Biochemist: The target is an RNA 2-O ribose methyltransferase substrate binding domain-containing protein from Chloroflexota, or possibly one domain of it: MITSDNNPKIQLVRSLINQSKARKHSSLFVVEGLRLVEEAVTSEWNIQCIFYSSNLSERGIKLIEHCKQKNIQVEEITLPLLEKLTETKTPQGILGVIHLRELKIPEFLDFVLICDAIRDPGNLGTMIRTAAAAGVQAVLLAPGTTDAFAPKVIRSGMGAHFNIPILQMGWNEIIQICHSRTFPLKIIGTMANAEENCWQINLRQPSAIIVGGEADGMSKDAIQITDKFVSIPMPGKSESLNAAIAASILLFEAVRQRSK

The starting nanobody, numbered sequentially along the chain, is: EVQLVESGGGLVQPGGSLRLSCAASGRTFSIFVVGWFRQAPGKGRELVASIYMSKNIDYYPDSVEGRFTISRDNAKRMVYLQMNSLRAEDTAVYYCAAVLVDSPNGEFGYWGQGTQVTVSS

Structural biologist: Every structure and outcome here is a computed prediction, not a measurement.

Biochemist: Would you expect V33A with G106A to loosen the binder's hold?

Structural biologist: No, the predicted hold tightens, and this mutant becomes the reference. In CDR3, Gly106 only grazes the target, whereas Ala106 rests against target Glu107 and Phe108 and makes backbone hydrogen bonds to Glu107 and Thr182. In CDR1, Ala33 keeps valine's contact with target Phe183, though binder Leu47 and Tyr59 lose theirs. Binder Tyr52 trades its hydrogen bond to target Asp110 for packing. Alanine may steady CDR3, but neither substitution is tested alone.

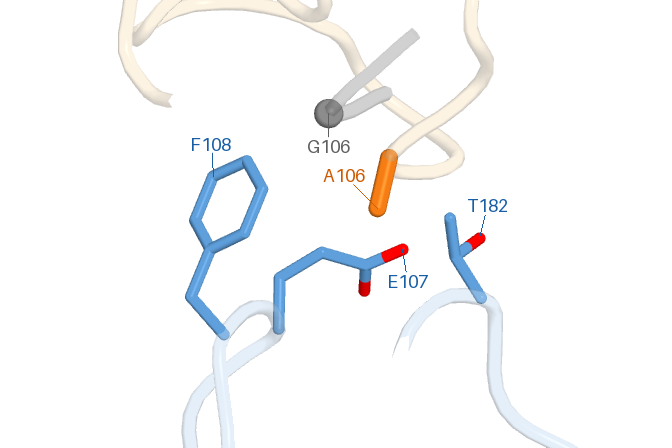
G106A beside target Glu107, Phe108 and Thr182, with the old side chain gray, the new one orange and target residues blue. Only one of the repeated predictions is pictured each time, with dashes for its possible hydrogen bonds; the discussion ignores those that don't recur across predictions.

Biochemist: Does N56D with P104R bring about stronger binding than the reference's?

Structural biologist: No, predicted binding weakens. Asn56 in CDR2 lies against target Arg258 and hydrogen-bonds to its backbone. Aspartate loses both interactions, perhaps because it lacks the amide's hydrogen-bond donor. Position 104 in CDR3 only brushes target Glu107, as proline or arginine.

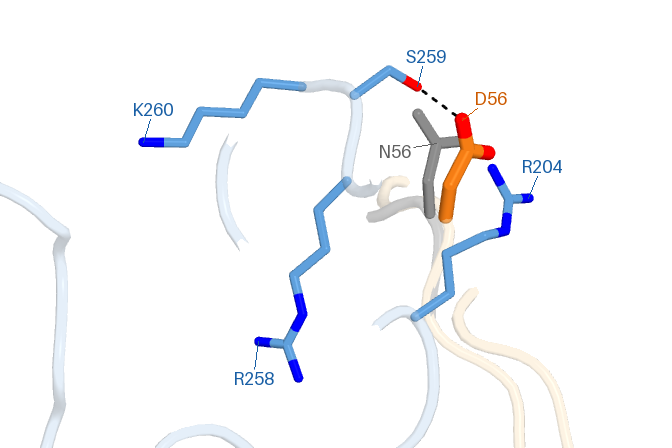
N56D with target Arg204, Arg258, Ser259 and Lys260.

Biochemist: Tell me whether N56Y with P104Q affects binding.

Structural biologist: It seems to: modelled binding weakens. The bulky Tyr56 leans on target Lys260, giving up Arg258 and the hydrogen bond. Gln104 stays peripheral, so I suspect position 56, although the pair doesn't prove it.

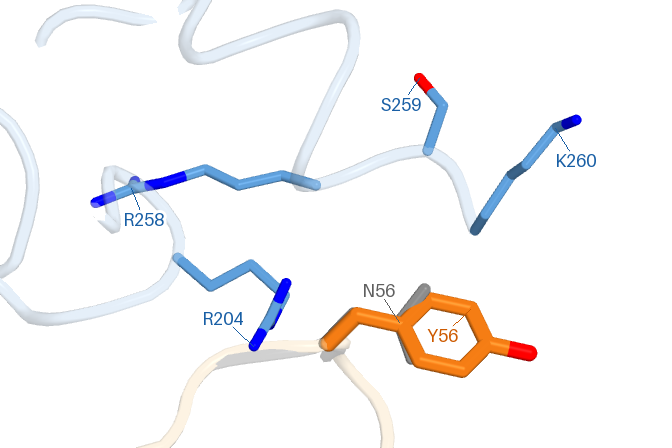
N56Y with target Arg204, Arg258, Ser259 and Lys260.

Biochemist: Does F32L sacrifice binding strength?

Structural biologist: Yes, predicted strength drops. This CDR1 residue meets target Phe108 either way, but leucine probably matches that ring less well than another flat aromatic does. Binder Tyr52 also loses target Asp110, while binder Ile57 picks up target Gln205.

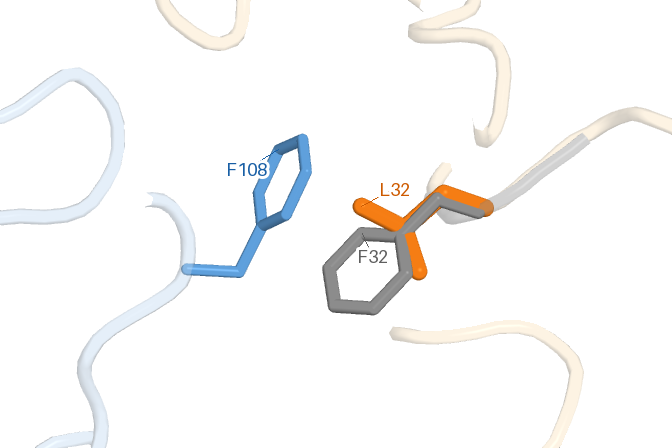
F32L beside target Phe108.

Biochemist: Would you expect S50N with N56K to loosen the hold?

Structural biologist: Yes, it loosens in the prediction. Lys56 still touches target Arg258, but loses the hydrogen bond and brings a positive charge near target Arg204, which may repel it. Asn50 in CDR2 keeps serine's contact with target Phe183, while binder Tyr52 slips off that ring.

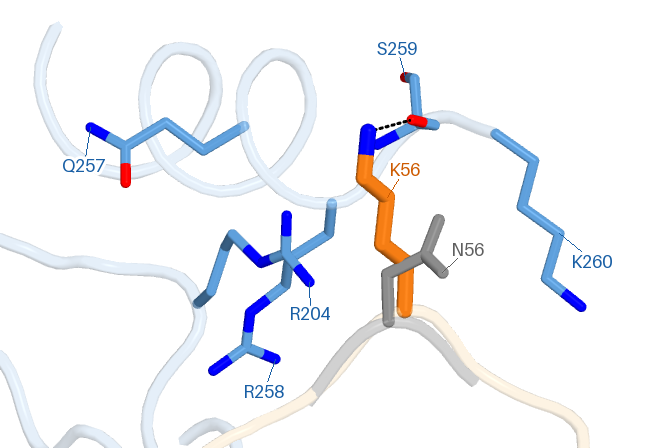
N56K with target Arg204, Arg258 and Lys260.

Biochemist: Does S50D with N56D give stronger binding?

Structural biologist: No, predicted binding is far weaker. The binder can't be placed reliably, so there are no new contacts to interpret. Ser50 normally sits against target Phe183, where burying a carboxylate could be costly, and the Asn56 amide is gone too.

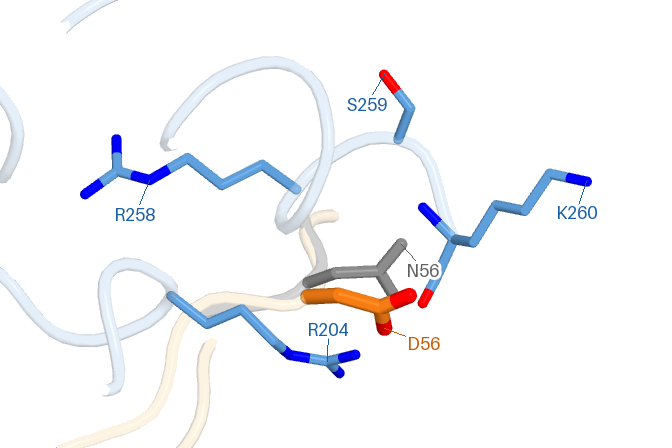
N56D with target Arg204, Arg258, Ser259 and Lys260.

Biochemist: Tell me whether I57V with D58E affects binding.

Structural biologist: It seems to: predicted binding improves, and both CDR2 substitutions enter the reference. Val57 touches target Asp110, Pro206 and Arg258, just as isoleucine does. Glu58 keeps aspartate's salt bridge to target Arg204 and adds a hydrogen bond between their backbones, and binder Asn56 now reaches Arg204 too. The loop may seat better, though I can't apportion the credit.

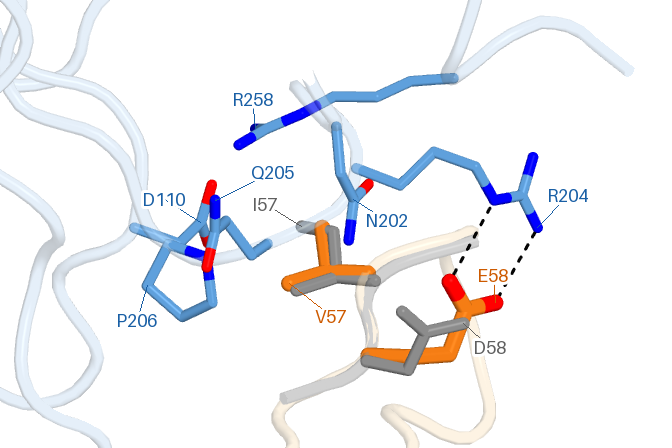
I57V and D58E with target Asp110, Arg204, Pro206 and Arg258.

Biochemist: Does A33P sacrifice strength?

Structural biologist: Yes, a great deal of predicted strength. Proline keeps alanine's contact with target Phe183 and adds target Phe108. However, the framework salt bridge from binder Asp62 to target Lys186 disappears, as does binder Ala106's hydrogen bond to target Glu107. Proline's rigid backbone may shift how the whole binder sits.

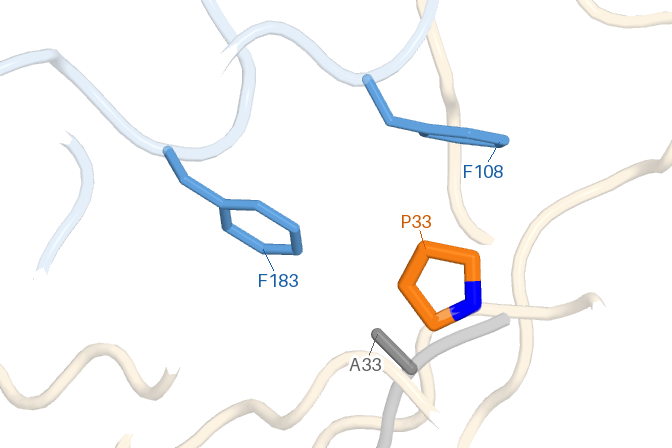
A33P with target Phe108 and Phe183.

Biochemist: Would you expect F32V with Y52L to loosen the hold?

Structural biologist: Yes, the modelled hold is much looser. Tyr52 in CDR2 spans target Asp110 and Phe183, whereas leucine merely skims Asp110. Val32 still meets target Phe108, with less surface to offer. Binder Asn105 also loses a backbone hydrogen bond to target Glu107. Removing both rings plausibly leaves the interface underfilled.

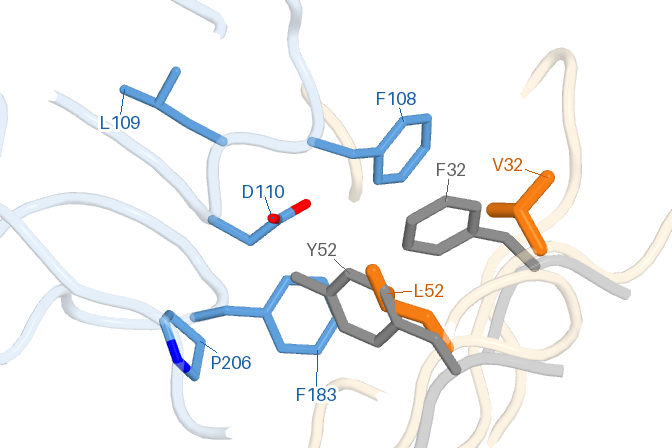
Y52L and F32V with target Phe108, Asp110 and Phe183.

Biochemist: Does F32V with E58D bind more strongly than the reference?

Structural biologist: No, it is predicted to bind more weakly. Asp58 retains both the salt bridge and the backbone bond to target Arg204, so those don't require glutamate. Val32 stays against target Phe108, but binder Tyr52 loses target Asp110 and binder Asn56 loses Arg204. Either substitution could be responsible.

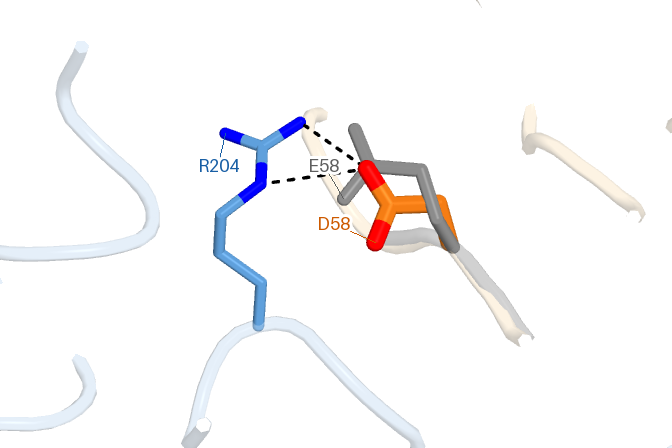
E58D beside target Arg204.

Biochemist: Tell me whether Y52V with Y59L affects binding.

Structural biologist: It seems to: computed binding weakens sharply. Val52 makes no lasting contact, probably being too short to reach target Asp110 and Phe183. Also in CDR2, Leu59 exchanges tyrosine's contact with target Pro184 for Phe183 and Pro206. Binder Asp62's salt bridge and Ala106's bond to target Glu107 are lost as well.

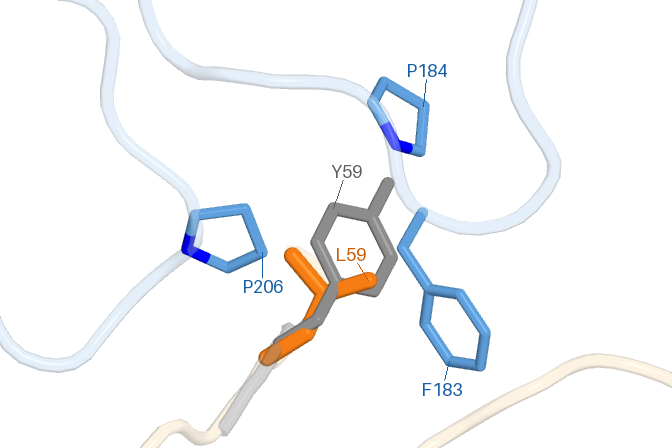
Y59L with target Phe183, Pro184 and Pro206.

Biochemist: Does Y52W sacrifice strength?

Structural biologist: No, predicted strength improves, making this the reference. Tryptophan keeps tyrosine's contacts with target Asp110 and Phe183, extends to Pro206 and hydrogen-bonds to Asp110. Its broad ring and NH donor seem suited to a site with both hydrophobic and acidic partners. Binder Tyr59 gains Phe183 and Pro206, although binder Ala33 leaves Phe183 and Asn56 leaves target Arg204.

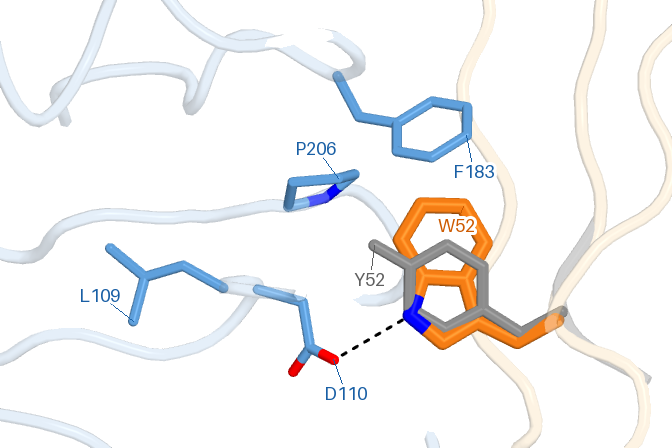
Y52W with target Asp110, Phe183 and Pro206.

Biochemist: Would you expect F32V alone to loosen the hold?

Structural biologist: Yes, the predicted hold loosens. Valine still touches target Phe108, so the contacts alone don't explain it. Since leucine also does worse here, I infer that ring against ring is the better fit.

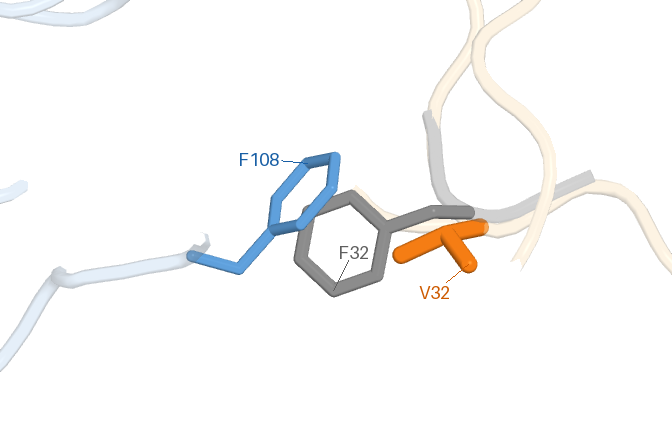
F32V beside target Phe108.

Biochemist: Does Y59M with L100W bring about stronger binding?

Structural biologist: No, modelled binding weakens. Met59 keeps tyrosine's partners, target Phe183, Pro184 and Pro206, while Trp100 in CDR3 hardly reaches target Phe108, just like leucine. Binder Leu47 loses Phe183, but binder Asn105 gains a backbone bond to target Thr182. The cause is unclear, though flexible methionine may fit less snugly than a ring.

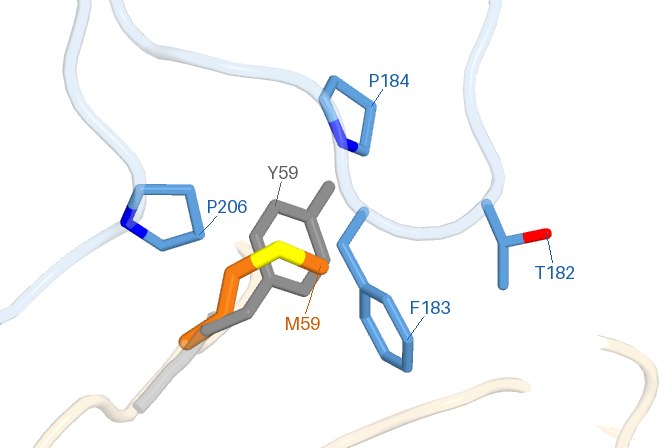
Y59M with target Phe183, Pro184 and Pro206.

Biochemist: Tell me whether W52M with N56E affects binding.

Structural biologist: It seems to: predicted binding is far weaker. Met52 keeps only packing against target Asp110, losing the hydrogen bond, Phe183 and Pro206. Binder Leu47 and Tyr59 also leave Phe183. Glu56 forms salt bridges with target Arg204 and Lys260 but loses the bond to Arg258's backbone. The new charge pairs apparently cannot offset those losses.

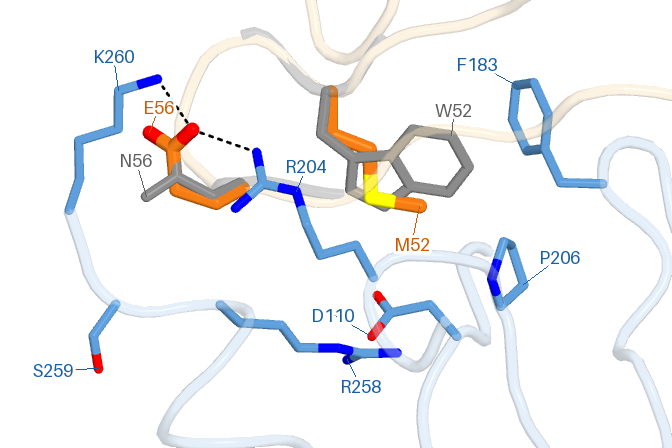
N56E and W52M with target Asp110, Phe183, Arg204, Arg258 and Lys260.

Biochemist: Which design is best overall?

Structural biologist: The one carrying V33A, Y52W, I57V, D58E and G106A. It has a confidently modelled interface and is predicted to bind far better than the start: EVQLVESGGGLVQPGGSLRLSCAASGRTFSIFAVGWFRQAPGKGRELVASIWMSKNVEYYPDSVEGRFTISRDNAKRMVYLQMNSLRAEDTAVYYCAAVLVDSPNAEFGYWGQGTQVTVSS

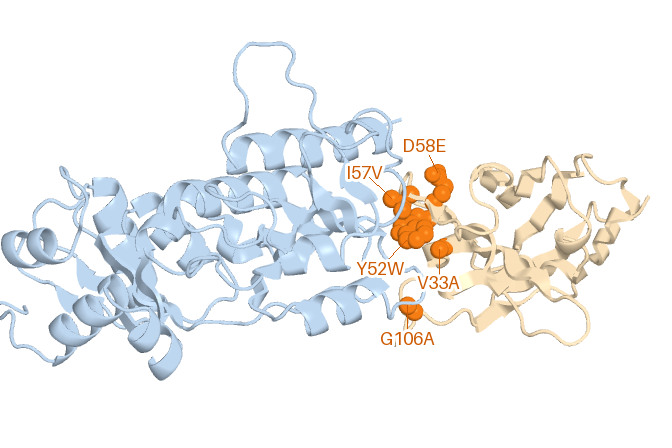
The final complex, with the target pale blue, the binder pale orange and side chains that differ from the start as orange spheres.

Biochemist: What does this target want from a binder?

Structural biologist: The predictions favor aromatic cover for its exposed phenylalanines. Target Phe183 is surrounded by binder Leu47, Ser50, Trp52, Tyr59 and the binder's own Phe108, with tryptophan at 52 also bonding to target Asp110. Target Phe108 takes binder Phe32, Val99 and Ala106, whose backbone bonds to target Thr182.

Around these, they favor binder Lys55 opposite target Asp110, acidic residues at 58 and 62 opposite target Arg204 and Lys186, a compact hydrophobic residue at 57, and Asn56 bonding to target Arg258's backbone.

They disfavor proline at binder position 33 and smaller aliphatic residues at 32. On the evidence of paired substitutions only, they also disfavor losing the rings at 52 or 59, replacing Asn56, and enlarging or charging Ser50.